# Side-chain replacements in a minibinder against glutamyl-tRNA synthetase

The starting design was a 74-residue helical minibinder directed at glutamyl-tRNA synthetase. All structures and binding effects described here were computed, and none was measured experimentally.

Target sequence: MSHSEHLDCALLAIDNANREDPNREQVGGDLLPREYAYSLHMTRWLFALDPAPSERMQIACRAQHVERWTMPRKDYPEGRKGYYEWRQACGRMHGRRAAEIMAACGYPQGECDRVETILTKRELRKDADTQLLEDVACMVFLERYFADFYEEKAEYDREKWLRIVRRTWGKMSPRGHEAALKLAEGMPAHLLALLQEALAEPEA

Starting design: MNEFEGYSREELEKIAEKYKRLMLALTRFFYELLFYLLAVGGSKEQKDFAQRGYELIKSFFQKRYEEALEELKK

In silico complex, binder last:
Amino acid sequence: MSHSEHLDCALLAIDNANREDPNREQVGGDLLPREYAYSLHMTRWLFALDPAPSERMQIACRAQHVERWTMPRKDYPEGRKGYYEWRQACGRMHGRRAAEIMAACGYPQGECDRVETILTKRELRKDADTQLLEDVACMVFLERYFADFYEEKAEYDREKWLRIVRRTWGKMSPRGHEAALKLAEGMPAHLLALLQEALAEPEA
Amino acid sequence: MNEFEGYSREELEKIAEKYKRLMLALTRFFYELLFYLLAVGGSKEQKDFAQRGYELIKSFFQKRYEEALEELKK
């Protein structure tokens, strides 16, 4: 049985690990370690989408990118296949790391295994925890990273952008869709237009 | 002396659930406050103070939660 002291221990350990990130992200007036900032965005959206999240979901969201800077994308083959290999390897590392932290903080093995499974995305069953993690991650992407990613990938044509947006939208539940539509009210006009086009039913 | 001595099991379960919910609500509030302070350029001292206040209030709720659970074990 999990105890809230176990949760505090796990969240602190995750935060301490991510404070070591040498990369920085501007968040308002502060430069924060990048994956630490990511973990805070995930936490805020978790509580926005589920006001009473389980301890396992609080840990899973906090740890989703734990120590990601130790897994450089460049160590993997270029192209789509290499990207997916890198993403899979990251998921395995994040899951293993979270489970190790939880075990060290006194969580029973069943909870450690459950969080590892959620973060690794090894099970393809559609359950509420996995869906919530996906919704939260999509909201963080749309809110914090979409605009910069759009500018960084100037070589992508509009069809590729439509596929990316439609794929992101397709990962989310109705709860996620509702939140994303509210978020879209404040998007830059060109990104809002892209989203609107992606969601429009194309002519047959 | 446990403040909840003499409560029925049903009352104790409701009290424990109440404080669990209060801790969750406090956590949600804290992250909204933290991101507000980040957005308006709040000082490091303001953000640290918010963090410490959150931890203090959470520990108080945690203690009440634990007291209810301990009484349930009797």

The binder's first helix lay across the target from Phe47 and Ala52, over Leu40, His41, Thr43 and Arg44, to the strand residues Val27 and Asp30. Its second helix formed salt bridges with the target's Asp30 and Asp8 and reached Ser4 near the target's amino terminus. Each design was made from the running best and compared with it.

## Aspartate in place of Glu66, methionine in place of Leu69

In the binder's second helix, Glu66 sat near the like-charged target Glu5, while Leu69 had no steady contact. With both replacements applied, predicted binding went up, and this design became the running best.

Asp66 only grazed the target's Ser2, and Met69 made no lasting contact. The shorter acid may have eased repulsion from Glu5, although neither replacement was tested alone.

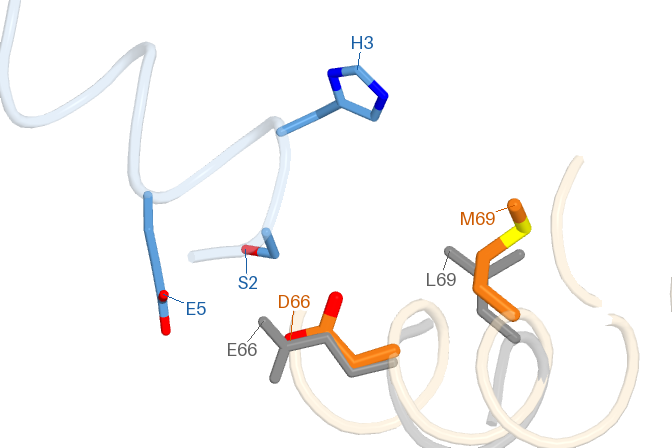
Aspartate in place of Glu66 and methionine in place of Leu69 near target Ser2, His3 and Glu5, with old side chains gray, new ones orange and target residues blue. Throughout, dashed lines are the polar contacts of just the one model drawn; some don't hold up in repeat predictions, and the text doesn't count them.

## Leucine in place of Arg28

Arg28, in the binder's first helix, packed against the target's Phe47. Modelled binding after its replacement with leucine was sharply reduced.

No reliable pose emerged. Arginine can lay its long chain and flat, charged tip against an aromatic ring, which a short, branched leucine may imitate poorly.

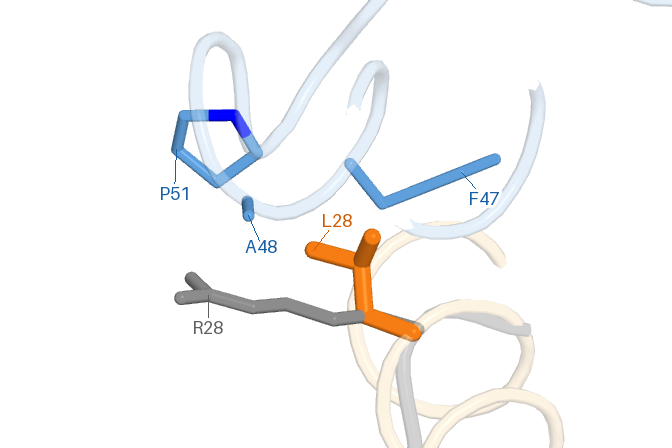
Leucine in place of Arg28, laid onto the earlier pose, near target Phe47, Ala48 and Pro51.

## Phenylalanine in place of Thr27

The binder's Thr27 also rested against target Phe47. Phenylalanine here was predicted to be a major setback.

The binder could not be placed with confidence, suggesting that a site suited to threonine had no room for a ring.

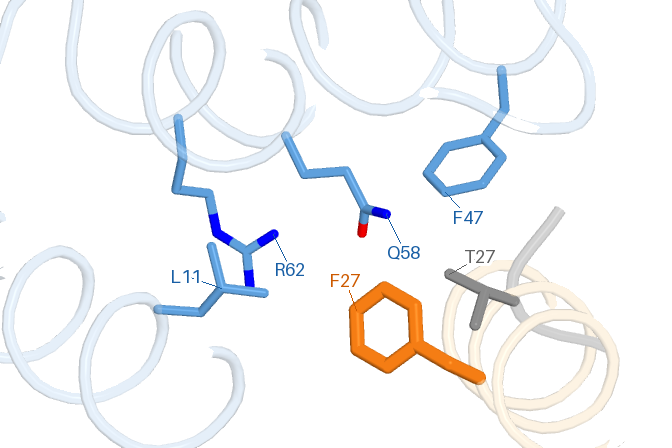
Phenylalanine in place of Thr27, with target Leu11, Phe47, Gln58 and Arg62.

## Glutamate in place of Leu38, alanine in place of Lys58

The binder's Leu38 packed on target Val27 and Asp30 and shared a backbone hydrogen bond with Gly29. Binder Lys58 formed the salt bridge to target Asp8. In summary, the computed result was a large setback.

The model found no dependable arrangement. Placing an acid beside Asp30 and removing a salt bridge could each have contributed.

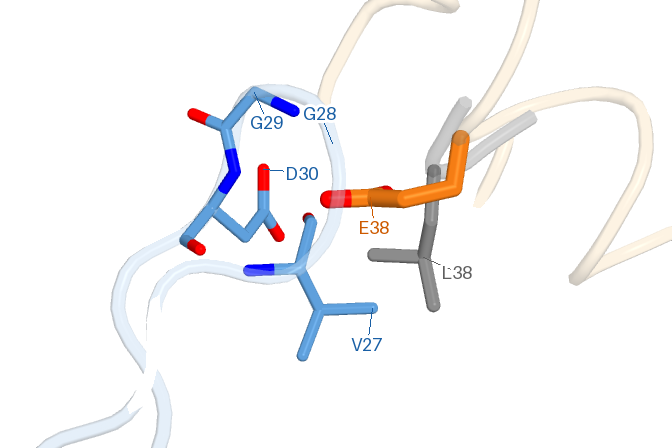
Glutamate in place of Leu38, laid onto the earlier pose, beside target Val27, Gly28, Gly29 and Asp30.

## Tyrosine in place of Phe35, lysine in place of Leu38

The next design changed the binder's Phe35, which nestled among target Val27, Leu40, His41 and Arg44, and Leu38, which lay on the target's strand. The pair badly hurt predicted binding.

The pose was again uncertain. Both replacements put polar groups into largely nonpolar packing, where shedding water may have been costly.

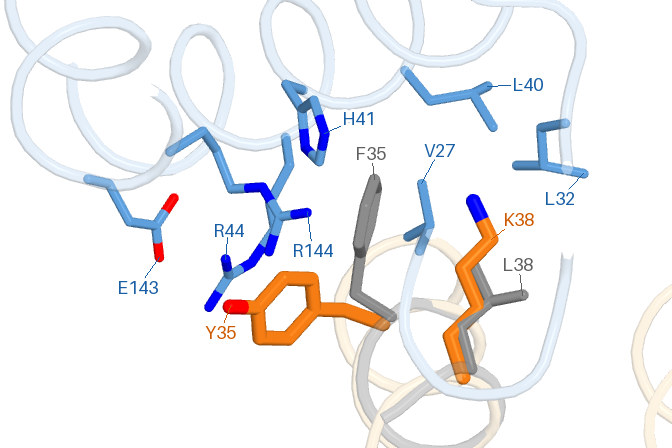
Tyrosine in place of Phe35 and lysine in place of Leu38, laid onto the earlier pose, near target Val27, Leu40, His41 and Arg44.

## Isoleucine in place of Leu38

Here the binder's Leu38, against target Val27 and Asp30, was exchanged for its isomer. With isoleucine, expected binding went down steeply.

Ile38 kept the same packing partners and the backbone bond to target Gly29, so the contacts did not explain the loss. Isoleucine branches closer to the backbone, and the site may depend on leucine's exact shape.

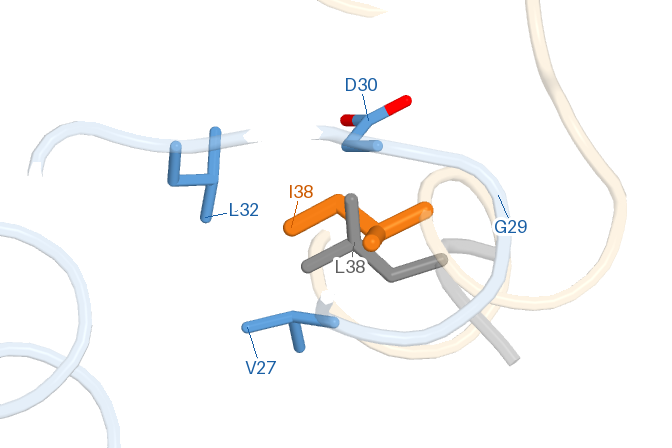
Isoleucine in place of Leu38, with target Val27, Gly29, Asp30 and Leu32.

## Asparagine in place of Leu24

In the running best, the binder's Leu24 touched Ala52 in a target loop. Predicted binding after its replacement with asparagine was improved, and the replacement was carried forward.

Asn24 packed on both Pro51 and Ala52 of the target. A small polar side chain may have suited this edge of the interface, though no new hydrogen bond accounted for the gain.

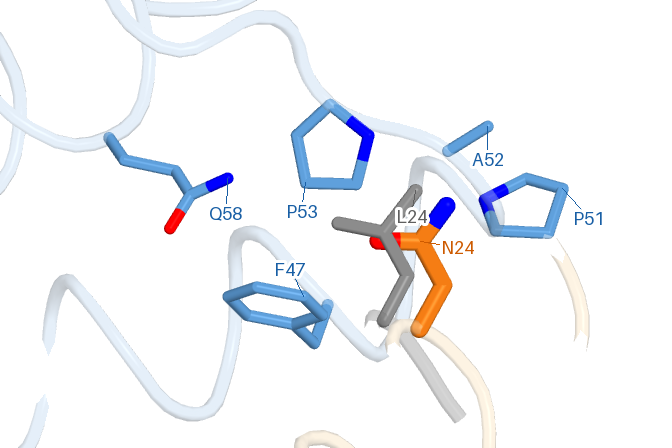
Asparagine in place of Leu24, near target Phe47, Pro51, Ala52 and Pro53.

## Leucine in place of Arg28, aspartate in place of Phe35

The binder's Arg28 lay on target Phe47, and its Phe35 on target Val27, Leu40, His41 and Arg44. Replacing both was a severe setback in the model.

Leu28 still touched Phe47. Asp35 formed salt bridges with target Arg44 and Arg144 but packed only on Arg44. The charge pairs may not have repaid the lost packing, although Leu28 had already been damaging alone.

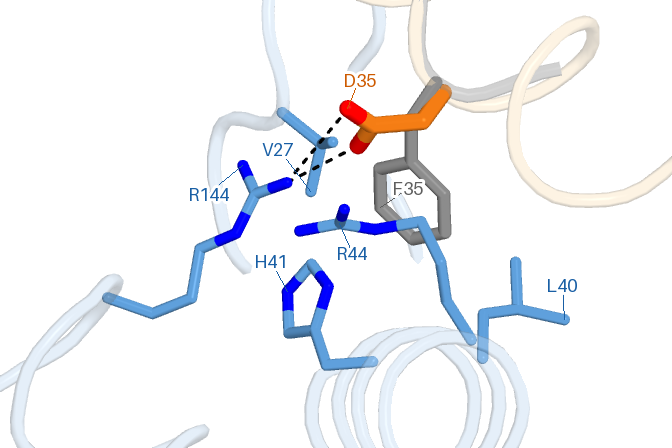
Aspartate in place of Phe35, among target Val27, Leu40, His41, Arg44 and Arg144.

## Tyrosine in place of Phe30

Phe30, in the binder's first helix, had no persistent contact with the target. Tyrosine there amounted to a neutral change in predicted binding and was not kept.

Tyr30 likewise stayed clear of the target, presumably leaving its hydroxyl little to affect.

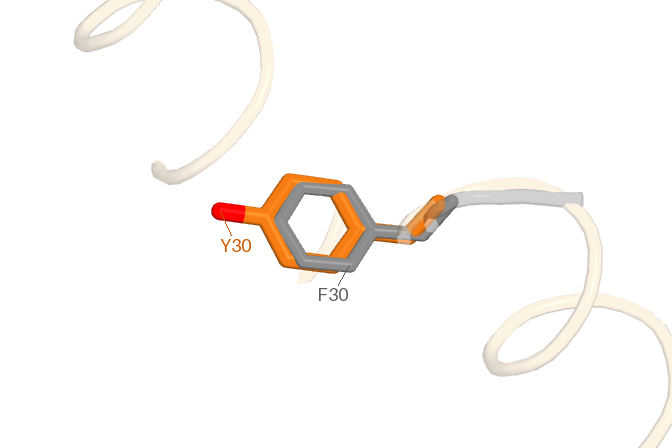
Tyrosine in place of Phe30, with no target residue close enough to be drawn.

## Lysine in place of Arg28, alanine in place of Leu38

This design altered the binder's Arg28, on target Phe47, and Leu38, on target Val27 and Asp30. The combination greatly weakened modelled binding.

Lys28 still packed on Phe47. Ala38 kept Val27 and the backbone bond to target Gly29 but no longer reached Asp30. Either the smaller side chain at 38 or the loss of arginine's flat tip could have been responsible.

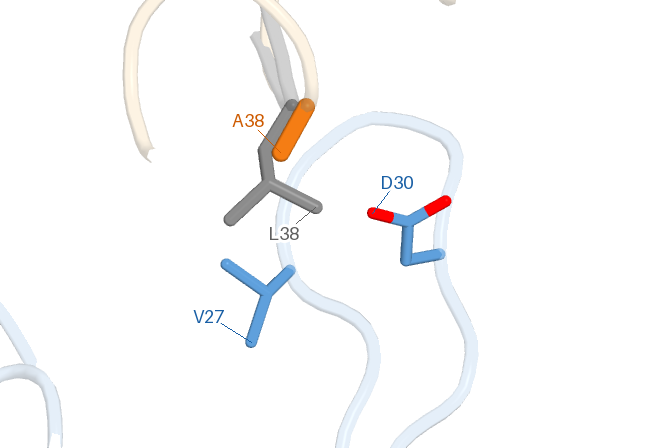
Alanine in place of Leu38, beside target Val27 and Asp30.

## Leucine in place of Phe35, arginine in place of Lys47

The binder's Phe35 occupied the patch around target Leu40, while its Lys47 paired with target Asp30. When both were replaced, computed binding went down.

Arg47 preserved the salt bridge. Leu35 retained target Leu40 and Arg44 but lost Val27 and His41, and binder Tyr31 and Leu34 gained packing on Leu40. Leucine probably filled the patch less completely than the ring, though its effect was not isolated.

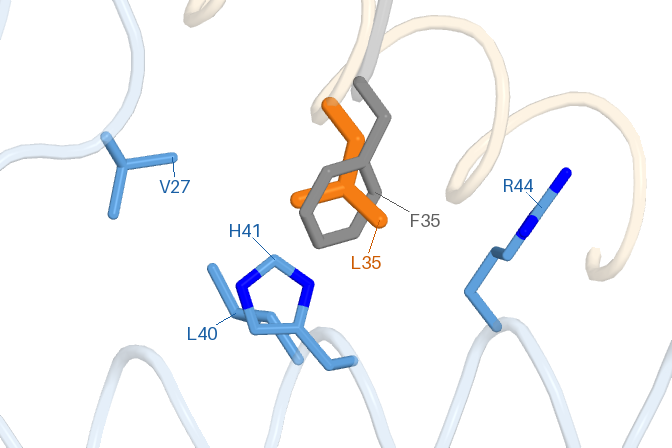
Leucine in place of Phe35, with target Val27, Leu40, His41 and Arg44.

## Alanine in place of Gln62, glutamate in place of Lys73

In the binder's second helix, Gln62 packed on target Ser4, and Lys73 had no stable partner. Predicted binding after these replacements was improved, and both entered the running best.

Ala62 only brushed Ser4, while Glu73 packed against and hydrogen-bonded to target His3. Binder Asp66 gained packing on Ser4 and hydrogen bonds to its side chain and backbone. Alanine may have made room for Asp66 while glutamate secured the helix end, but their shares could not be separated.

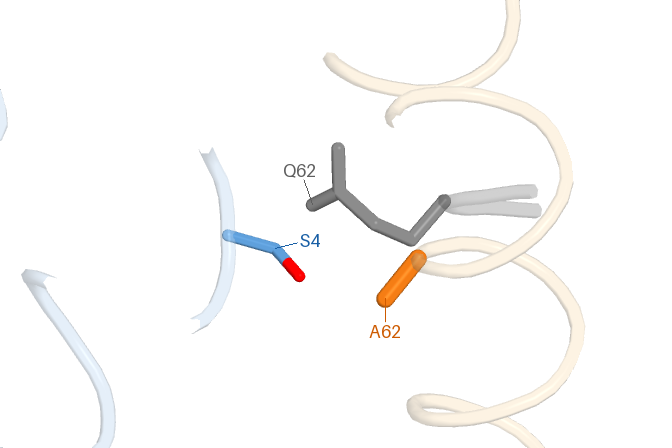
Alanine in place of Gln62, beside target Ser4.

## Lysine in place of Tyr31, glycine in place of Asp66

The binder's Tyr31 packed on target Thr43 and Arg44 and hydrogen-bonded to Arg62. Binder Asp66 bonded to target Ser2 and Ser4. Replacing both was expected to be a major setback.

No trustworthy pose resulted. Lysine probably brought an unfavorable charge near the target's arginines, while glycine removed the side chain holding the serines and may have loosened the helix.

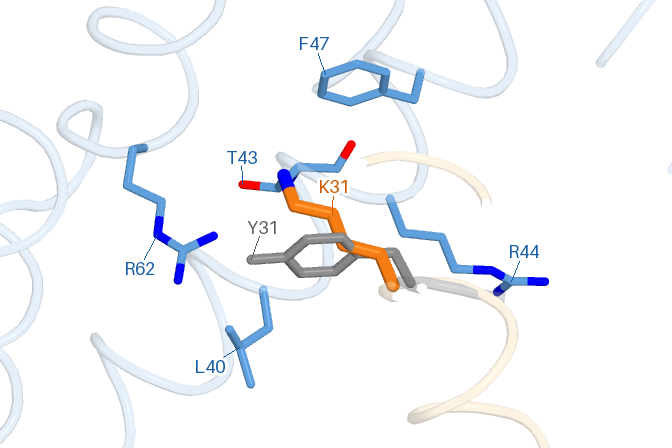
Lysine in place of Tyr31, laid onto the earlier pose, near target Thr43, Arg44, Phe47 and Arg62.

## Isoleucine in place of Ala62, tryptophan in place of Tyr65

The binder's Ala62 and Tyr65 made only glancing contact with target Ser4 and His3, respectively. Overall, enlarging both was a large predicted setback.

Ile62 packed on Ser4 and Trp65 on His3, but binder Asp66 lost its packing on target Ser2 and Ser4 and its bond to the Ser4 backbone. The added bulk seemed to displace more valuable polar contacts.

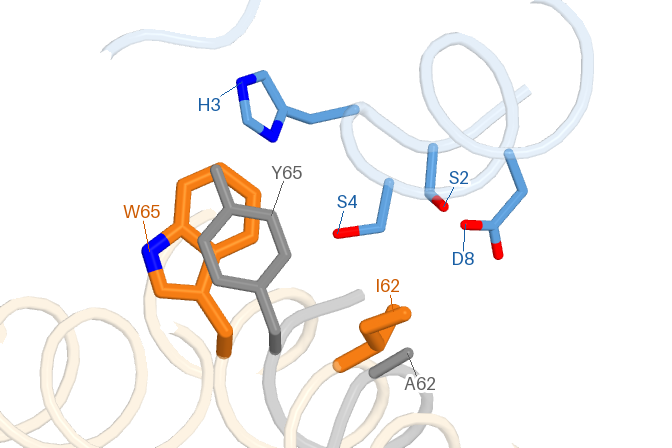
Isoleucine in place of Ala62 and tryptophan in place of Tyr65, with target Ser2, His3, Ser4 and Asp8.

## Leucine in place of Tyr31

The binder's Tyr31, which lay on target Thr43 and Arg44 and bonded to Arg62, was now replaced alone. Leucine hurt predicted binding.

Leu31 packed on target Thr43 and Phe47 but lost Arg44 and the hydrogen bond, and binder Glu32 also lost its packing on Arg44. The site appeared to favor both tyrosine's ring and its hydroxyl.

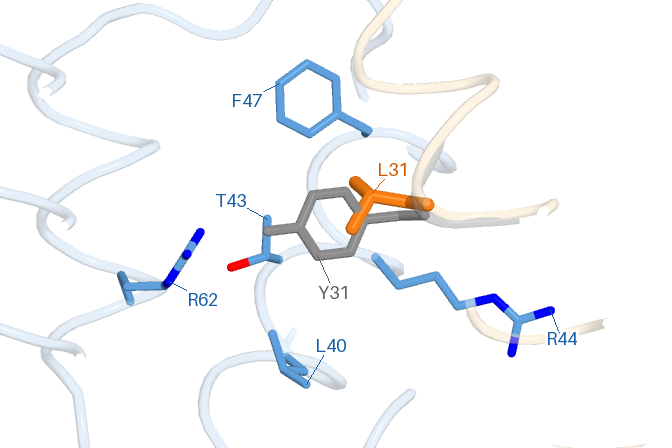
Leucine in place of Tyr31, among target Leu40, Thr43, Arg44, Phe47 and Arg62.

## Tyrosine in place of Thr27, tyrosine in place of Leu34

The binder's Thr27 packed on target Phe47, and its Leu34 lightly touched target Leu40. With tyrosine at both positions, modelled binding fell sharply.

The complex had no well-supported pose. Crowding at position 27 would match the earlier phenylalanine result, leaving the effect of Tyr34 unknown.

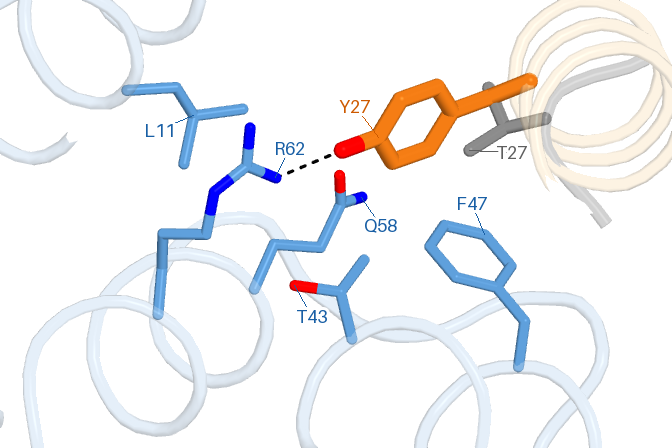
Tyrosine in place of Thr27, near target Leu11, Thr43, Phe47, Gln58 and Arg62.

## Final design and the target's preferences

The best design overall carried Asn24, Ala62, Asp66, Met69 and Glu73. It had a confidently modelled interface and was predicted to bind far better than the start.

Final design: MNEFEGYSREELEKIAEKYKRLMNALTRFFYELLFYLLAVGGSKEQKDFAQRGYELIKSFFAKRYDEAMEELEK

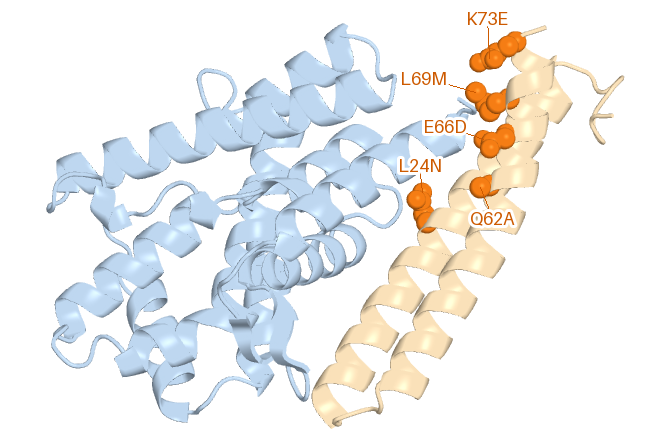
The whole final complex, with the target pale blue, the binder pale orange and side chains that differ from the start as orange spheres.

The predictions favored preserving the core of the binder's first helix: a small Thr27 and a long Arg28 against target Phe47, Tyr31 bonding to target Arg62, the Phe35 ring on target Leu40, His41 and Arg44, and leucine specifically at 38 against the target's strand. At the edge they preferred polar Asn24, which in the final model also touched Phe47. Binder Glu32, Lys47 and Lys58 supplied complementary charges to target Arg44, Asp30 and Asp8, respectively, although none was tested alone.

Along the binder's second helix, the predictions favored a small residue at 62, a short acid at 66 bonding to target Ser2 and Ser4, and Met69 and Glu73 against target His3. They disfavored aromatic rings at binder position 27, leucine at 28 or 31, even isoleucine at 38, and, on the evidence of paired replacements, polar groups at 35 and 38 or added bulk at 62 and 65.